Nanobody variants against a Frankiaceae GCN5-related N-acetyltransferase

The surface that this nanobody covered on its target, a GCN5-related N-acetyltransferase from Frankiaceae, consisted mostly of loops, with a few strand and helix residues among them. It mixed acidic and basic stretches with aromatic side chains. All structures and effects on binding described here were computed, not measured.

Target sequence: MVVDVGLVFHVRRITPGDAERLRDVRLAALADAPGSFWQTLAAESARPDADWRARASRNSAGDAHATFLLEQDDTTVGGSVPASDSTPTGDSASTGMVDVYRPSRAPEFRELAAMWVAPAARGTGAADALLDAAVNWARAVGAIGVRLWVVPTNTAAVRLYARHGFERAGDPELDADDGAGKSYMPMLLALDEKAAALPTFVTRALAPWTDEST

Starting nanobody (VHH) sequence: QVQLVESGGGLVQAGGSLRLSCAASGRTSSIYAMGWFRRAPGKEREFVATIDLWFRVLFYTDSVKGRFTISRDHAKNTVSLQMNSLRPEDTAVYYCAALVPVDDDPPGDFEDYWGQGTRVTVSA

A model of the two together, with the target as the first chain:
């Protein structure tokens, strides 16, 4: 028996027209998992629409910032849907996202942030597809590595990153007087073997500052 | 805008201790990280220690690990550097620094703010 099922999901880079979709997925992520993100739902909810348009436009092109959106194709369409545009989605909201950007203090690297997949899409390989897209973009723009910050008790995220080759890095000390918040650990993926062999590789990836006099 | 004022520098014998303090004022709720740098005579400014307020981690340069401790005073927007077992090579002007995001998007760009520095001299 041959059952031709359509794609369950696909990953694409954001476009300037996706500002509302970006807002919706970002707010859904913060509502679902507030402890996983450094921005709050209250702060992001308060952003004006113009800020979301600027973010979508900035992250849609170039080599400094990118956002990838998870879209789930609806193969069970109620009635025929005219091809009004060649966009094949039956879902007006994205079900996952990831940001990847060039940190100003470590510009040879890219940093992952805002990684999220809706509960209904978990266990489907969607998170792996988002991560692949972000890492492939970082490689294409010439980054020597990718860094991220994860709460160590988020074992699902840590296992996801580990199976994609990320490793704990730097062994930073945790803030011992943090009674209310969560501490993050850095993880690092090397993309350039020669750079990764240098003894300064981890320090360059994790240093939050350099004195940039120019 | 953020203003940073260092204090606590001075002259100390090798093996001694000093505590530096950095008070932040202005738009301090926007601060992402605070830290300490130092500039020895004839050298570039170098990283010493940082406390990342968002990720809640502490980083130290290797030469100060186990001897220096960065900490914050939650109520006063103050960051301190406790320096123990001081050596003559720790002699430098110590600068407090703060990172503030340029906007409230995910972090891509930061402005850095610097204090004017406090001198630490460690005699043999």
């Amino acid at each position: 028996m041959v059952v031709d099922v359509g794609l369950v999901f696909h990953v694409r880079r954001i476009t300037p027209g996706d500002a509302e979709r970006l807002r919706d997925v970002r707010l859904a992520a913060l509502a679902d998992a507030p402890g996983s993100f450094w921005q709050t739902l209250a702060a992001e909810s308060a952003r004006p629409d113009a800020d979301w348009r600027a973010r979508a436009s900035r992250n849609s092109a170039g080599d400094a910032h990118a956002t990838f959106l998870l879209e789930q194709d609806d193969t069970t369409v109620g009635g025929s849907v005219p091809a009004s545009d060649s966009t094949p989605t039956g879902d007006s909201a994205s079900t996952g996202m990831v940001d990847v950007y060039r940190p100003s203090r470590a510009p040879e690297f890219r940093e992952l942030a805002a990684m999220w997949v809706a509960p209904a899409a978990r266990g489907t390989g969607a998170a792996d597809a988002l991560l692949d897209a972000a890492v492939n973009w970082a490689r294409a723009v010439g980054a020597i590595g990718v860094r991220l910050w994860v709460v160590p008790t988020n074992t699902a995220a840590v296992r996801l990153y580990a199976r994609h080759g990320f490793e704990r890095a730097g062994d930073p000390e945790l803030d011992a007087d943090d009674g209310a918040g969560k501490s993050y650990m850095p993880m690092l993926l090397a993309l350039d073997e020669k750079a990764a062999a240098l003894p300064t590789f981890v320090t360059r990836a994790l240093a939050p500052w350099t004195d940039e006099s120019t | 805008q953020v203003q940073l004022v260092e204090s606590g520098g001075g002259l100390v014998q090798a093996g001694g201790s000093l505590r530096l303090s950095c008070a932040a004022s202005g738009r301090t709720s926007s601060i992402y990280a605070m830290g300490w740098f130092r500039r020895a005579p004839g050298k570039e400014r170098e990283f010493v220690a940082t406390i990342d307020l968002w990720f809640r981690v502490l980083f130290y340069t290797d030469s100060v690990k186990g001897r220096f401790t960065i900490s914050r005073d939650h109520a006063k927007n103050t960051v301190s550097l406790q320096m123990n077992s001081l050596r003559p090579e720790d002699t430098a002007v110590y600068y407090c620094a703060a990172l503030v995001p340029v906007d409230d998007d995910p972090p891509g760009d930061f402005e850095d703010y610097w204090g004017q520095g406090t001198r630490v001299t460690v005699s043999a």

Numbering is sequential along each chain and follows no antibody scheme. Every mutation was in the binder, and each variant was built on and compared with the best design so far, called the reference.

Trp54Phe/Phe55Pro changed two CDR2 aromatics. Trp54 had rested on target Trp38, while Phe55 lay against target Trp149 and Tyr184 and shared a backbone hydrogen bond with the latter. The variant was predicted to be affinity-lowering. No reliable pose emerged. Proline lacks both an aromatic ring and a backbone NH, which may have mattered, but this variant could not separate the two mutations.

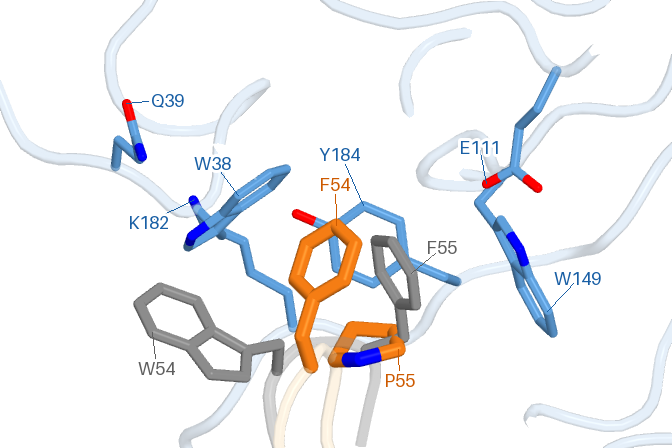
Trp54Phe/Phe55Pro, with old side chains in gray, new ones in orange, and target residues including Trp38, Trp149 and Tyr184 in blue. Only one of the repeated predictions is pictured each time, with dashes for its possible hydrogen bonds; the description keeps to bonds found in a majority of the models.

Leu58Arg replaced a CDR2 leucine that lay against target Glu173 and Asp175. Relative to the reference, predicted binding improved greatly. The arginine kept the backbone hydrogen bond to Glu173 and formed salt bridges with both acids, so a positive charge probably suited this patch better than a hydrocarbon. The variant became the reference.

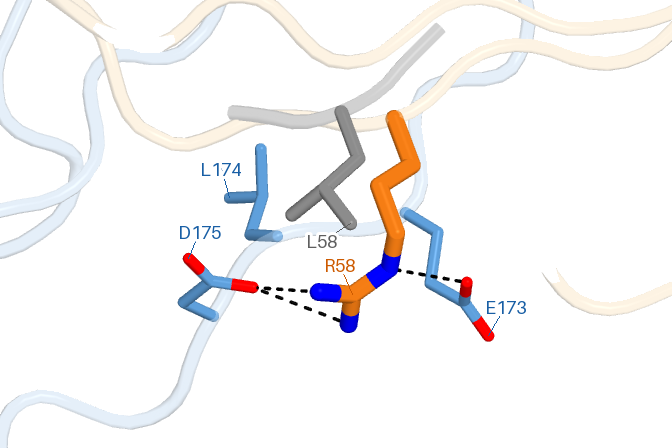
Leu58Arg beside target Glu173, Leu174 and Asp175.

Val57Phe/Leu99His altered a CDR2 valine touching target Trp149, Pro172 and Leu174, and a CDR3 leucine touching target Leu206 and Trp209. The pair was a large loss for modelled binding. Phe57 exchanged Leu174 for target Pro186, His99 exchanged Leu206 for target Arg105, and in the shifted pose binder Arg58 lost its backbone bond to Glu173. Extra bulk at 57 or polarity at 99 could have been responsible.

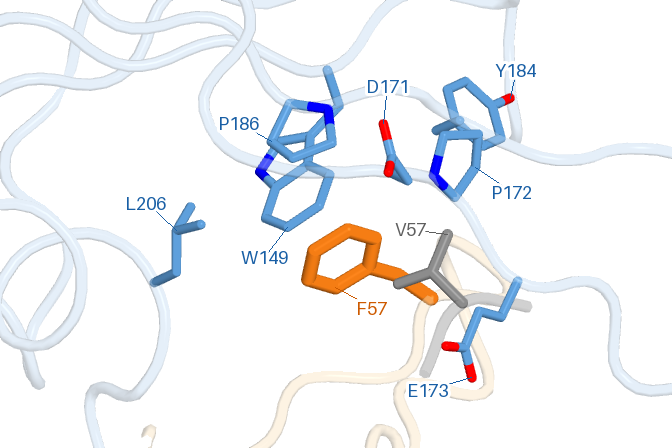
Val57Phe with target Trp149, Pro172, Glu173 and Pro186.

Phe55Tyr/Arg56Asn changed the ring on target Trp149 and Tyr184, along with a CDR2 arginine that ran beside target Gly181 to Ser183 and paired with Asp175 and Asp178. The variant was predicted to be strongly affinity-lowering. It could not be placed on the target with confidence, so the loss of those salt bridges was only one possible cause.

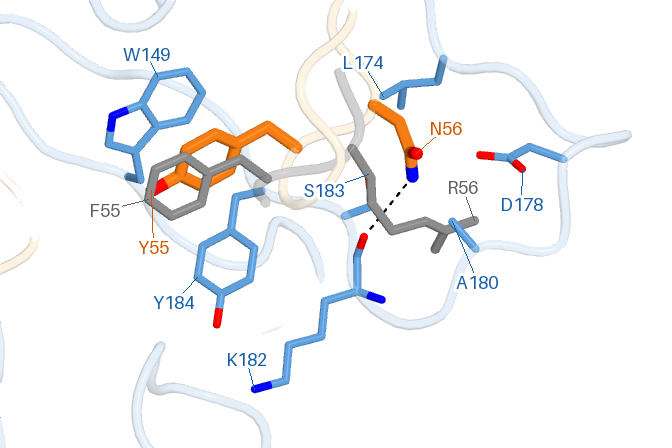
Phe55Tyr/Arg56Asn near target Trp149, Asp178, Ser183 and Tyr184.

Gly108Ser added a side chain to a CDR3 glycine whose backbone hydrogen-bonded to target Ser104. Computed binding improved over the reference. The serine met target Tyr101 and bonded to Ser104 through its backbone, perhaps filling a small gap while steadying the loop. It was carried forward with Leu58Arg.

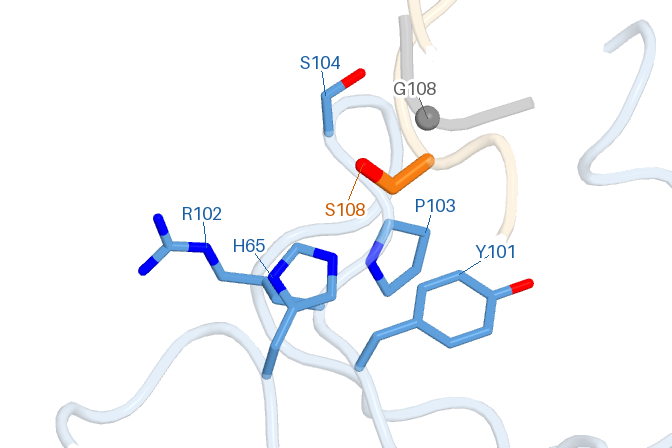
Gly108Ser with target Tyr101, Pro103 and Ser104.

Phe110Leu shrank a CDR3 residue that leaned on target Arg204 and made a backbone hydrogen bond to target Arg105. It was a loss for predicted binding. The leucine had neither contact, its backbone bonded to target Ser104 instead, and the binder moved. The flat ring against arginine may have helped to position CDR3.

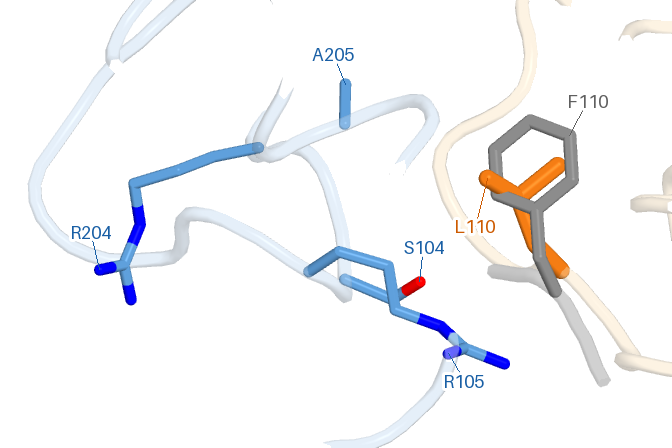
Phe110Leu among target Ser104, Arg105, Arg204 and Ala205.

Arg56Tyr replaced the arginine that bridged target Asp175 and Asp178. The calculation classed it as strongly affinity-lowering and gave no dependable complex. A rigid, neutral ring was presumably a poor substitute for a long, flexible cation along this acidic loop.

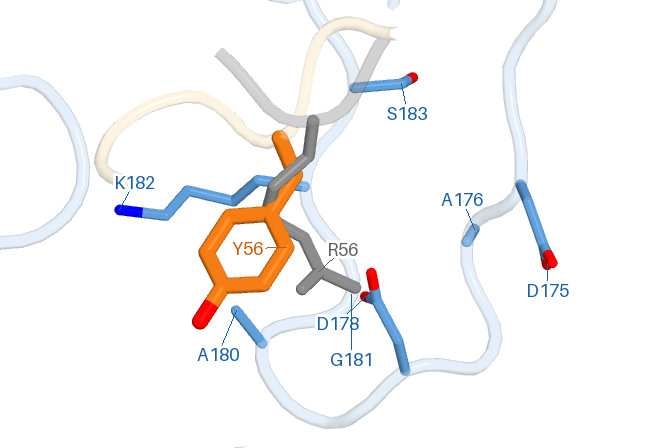
Arg56Tyr with target Asp175, Asp178, Gly181 and Ser183.

Arg58Thr exchanged the binder arginine paired with target Glu173 and Asp175 for a short polar residue. Relative to the reference, predicted binding deteriorated. Threonine kept the backbone pairing and added a hydrogen bond to the Glu173 backbone, but both salt bridges were gone. As with leucine, the missing charge was the likely drawback.

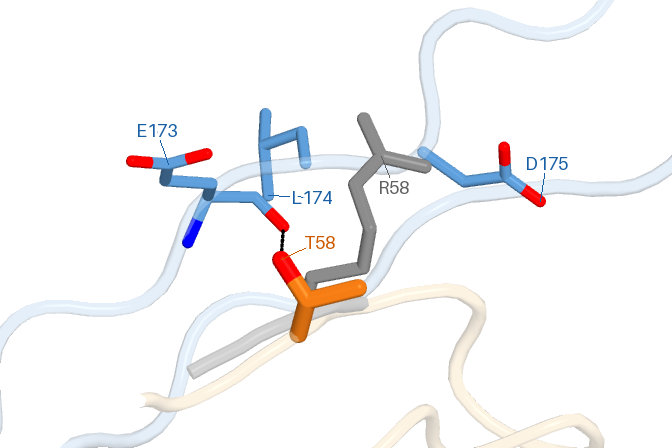
Arg58Thr beside target Glu173, Leu174 and Asp175.

Val57His changed the valine seated against target Trp149, Pro172 and Leu174. It was a large loss for computed binding, and the binder's placement was uncertain. Together with the earlier phenylalanine variant, this suggested that the spot suited a small nonpolar side chain better than a ring.

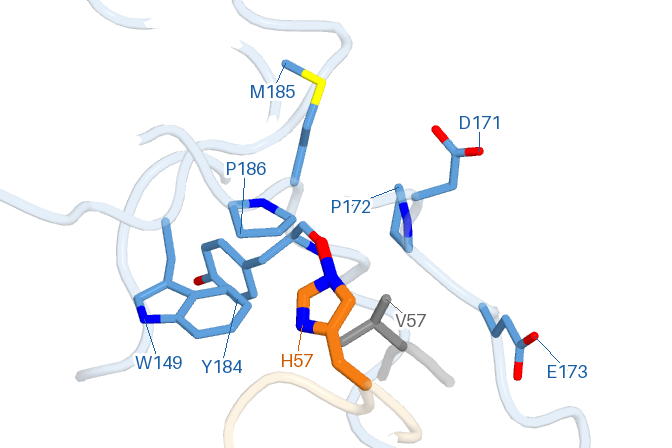
Val57His near target Trp149, Pro172 and Pro186.

Trp54Phe, made alone, reduced the ring that rested on target Trp38. It was predicted to be affinity-preserving, and the reference stayed as it was. Phenylalanine still touched Trp38 and also reached target Phe37, so a smaller aromatic seemed sufficient. This pointed to proline as the likelier problem in Trp54Phe/Phe55Pro.

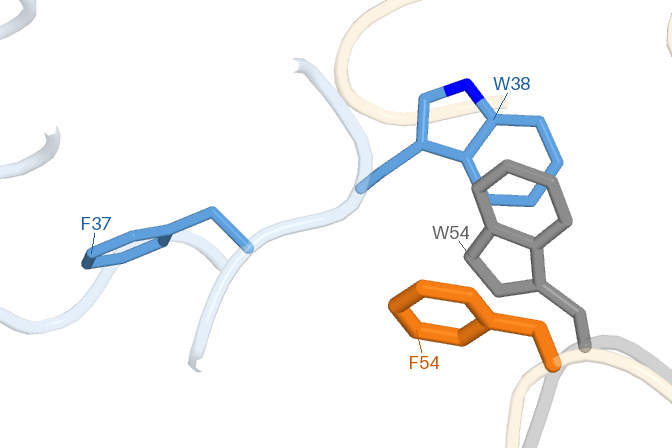
Trp54Phe with target Phe37 and Trp38.

Phe59Tyr added a hydroxyl to a CDR2 ring lying among target Trp149, Gly170, Asp171, Pro172 and Pro186. Modelled binding deteriorated. Tyrosine retained Trp149 and Pro172 but traded the others for target Phe201 and Val202, hydrogen-bonding to the Phe201 backbone. Accommodating the hydroxyl may have cost the ring its better packing.

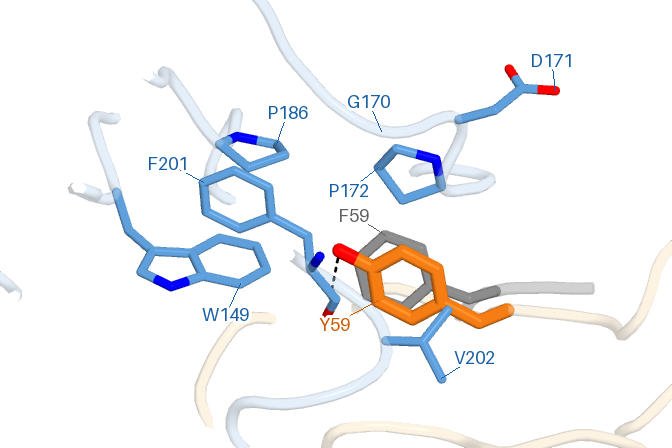
Phe59Tyr among target Trp149, Pro172, Phe201 and Val202.

Phe55Trp/Asp112Trp enlarged the ring on target Trp149 and Tyr184 and replaced a CDR3 aspartate salt-bridged to target Arg105. The combination was a large loss for predicted binding. The binder took a different pose, with Trp55 against target Arg147, Ala169, Leu188 and Pro199, and Trp112 against target Ala205 and Leu206. Either bulky residue, or the lost charge pair, might have displaced it.

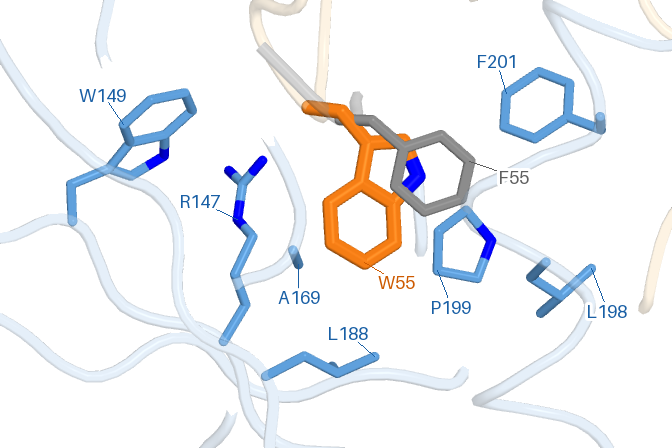
Phe55Trp near target Arg147, Ala169, Leu188 and Pro199, with the reference binder laid onto the variant's pose.

Asp52Ile/Ala97Val changed a CDR2 aspartate with no consistent target contact and a CDR3 alanine that only grazed target Trp209. The variant was predicted to be affinity-enhancing. Ile52 packed against target Trp149 and Val97 against Trp209, which binder Phe47 and Thr50 now also touched. Better nonpolar cover of the tryptophans was the likely reason, though neither mutation was tested alone. Both joined the reference.

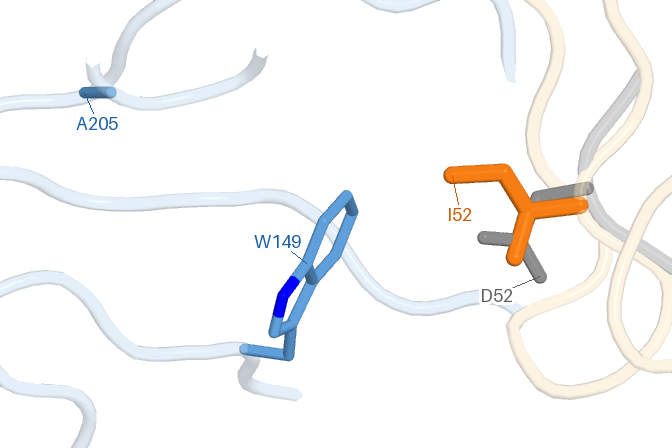
Asp52Ile with target Trp149 and Ala205.

Arg56His replaced the arginine that now followed target Ala180 to Ser183 and paired with Asp178. Relative to the reference, computed binding deteriorated. Histidine preserved much of the packing but offered Asp178 a hydrogen bond in place of a salt bridge, again suggesting that reach and charge mattered here.

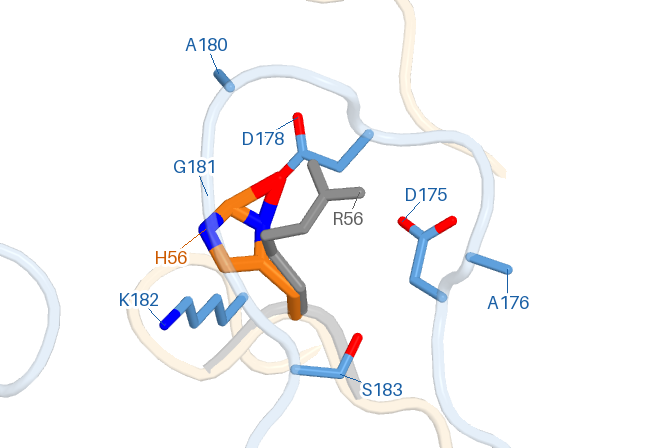
Arg56His beside target Asp175, Asp178, Lys182 and Ser183.

Ala33Trp/Pro107Met altered a CDR1 alanine on target Trp209 and a CDR3 proline in faint contact with target Tyr101. It was a loss for modelled binding. Trp33 lay on target Pro208, and Met107 reached target His65, Asp99 and Tyr101. Binder Phe47 and Thr50 no longer packed against Trp209, and binder Asp104 lost its salt bridge to target Arg47. Either larger residue may have disturbed its neighbours.

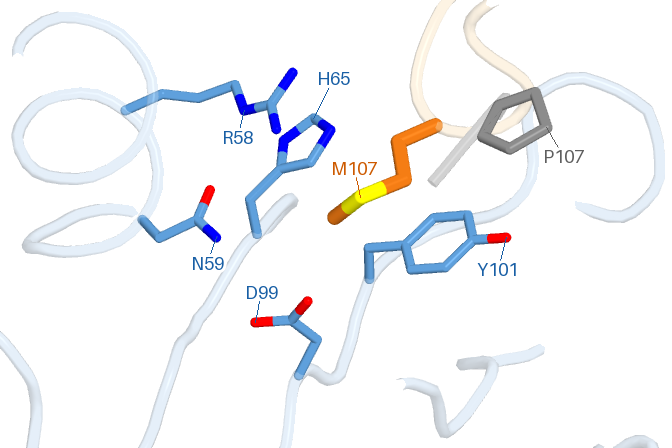
Pro107Met with target His65, Asp99 and Tyr101.

Trp54Phe was tried again on the updated reference, where Trp54 still rested on target Trp38. It was predicted to be affinity-preserving and was not carried forward. The phenylalanine touched target Phe37, Trp38 and Tyr184, but the wider contact brought no clear advantage, and either aromatic appeared adequate.

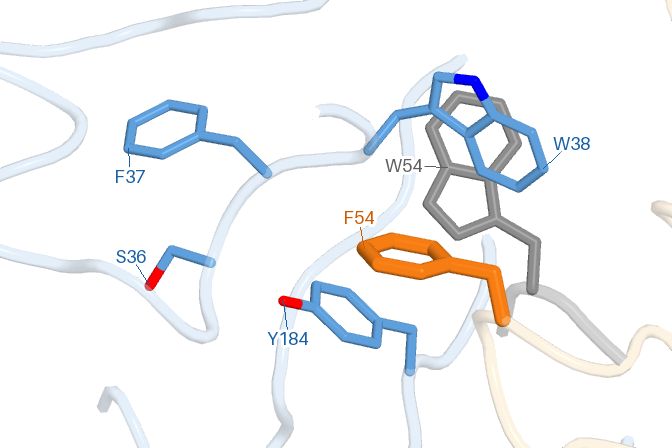
Trp54Phe among target Phe37, Trp38 and Tyr184.

Pro107Trp replaced the proline that brushed target Tyr101. Predicted binding deteriorated sharply. The tryptophan contacted target Arg55, Arg58, His65 and Tyr101, but the pose shifted, and binder Asp104 and Asp105 lost their respective salt bridges to target Arg47 and Arg26. As in the methionine variant, added bulk or the loss of proline's rigidity may have distorted CDR3.

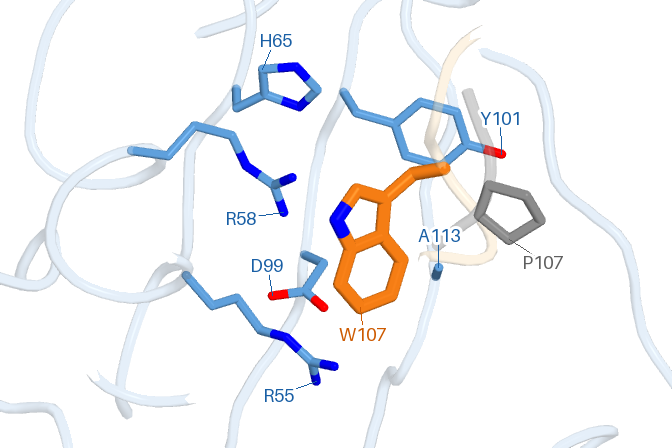
Pro107Trp with target Arg55, Arg58, His65 and Tyr101.

The best design overall was Asp52Ile/Leu58Arg/Ala97Val/Gly108Ser. Its predicted binding was far better than that of the start, and its interface was modelled with confidence.

Final sequence: QVQLVESGGGLVQAGGSLRLSCAASGRTSSIYAMGWFRRAPGKEREFVATIILWFRVRFYTDSVKGRFTISRDHAKNTVSLQMNSLRPEDTAVYYCVALVPVDDDPPSDFEDYWGQGTRVTVSA

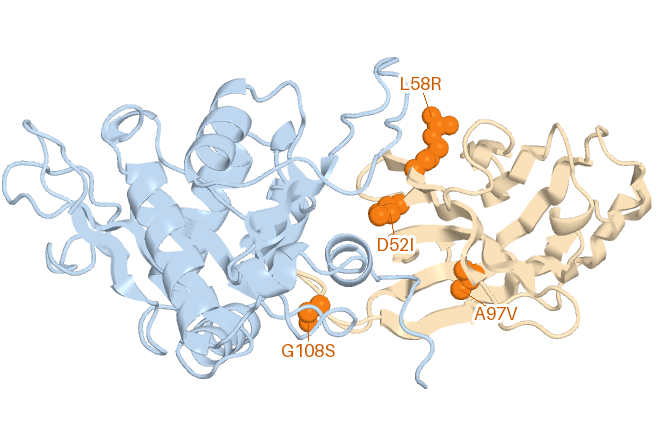
The whole final complex, with the target in pale blue, the binder in pale orange and the side chains that differ from the start as orange spheres.

The predictions favored a binder whose CDR2 paired its backbone with target Glu173, Asp175 and Tyr184 and presented arginines at 56 and 58 to the acidic loop. Around target Trp149 they favored nonpolar residues, namely isoleucine at 52, a compact valine at 57 and phenylalanines at 55 and 59. Position 54 accepted either tryptophan or phenylalanine. Target Trp209 was covered by binder Ala33, Thr50, Val97 and Leu99 together with framework Phe37 and Phe47, although the evidence for 33, 52, 55, 97 and 99 came only from paired mutations.

In CDR3, the favored design had aspartates at 104, 105 and 112 facing target arginines, proline at 107, serine at 108 beside target Tyr101 and Ser104, and phenylalanine at 110. The predictions argued against removing the charge at 56 or 58, putting a ring at 57, adding a hydroxyl at 59, and placing bulk at 107, where new contacts came with the loss of existing salt bridges.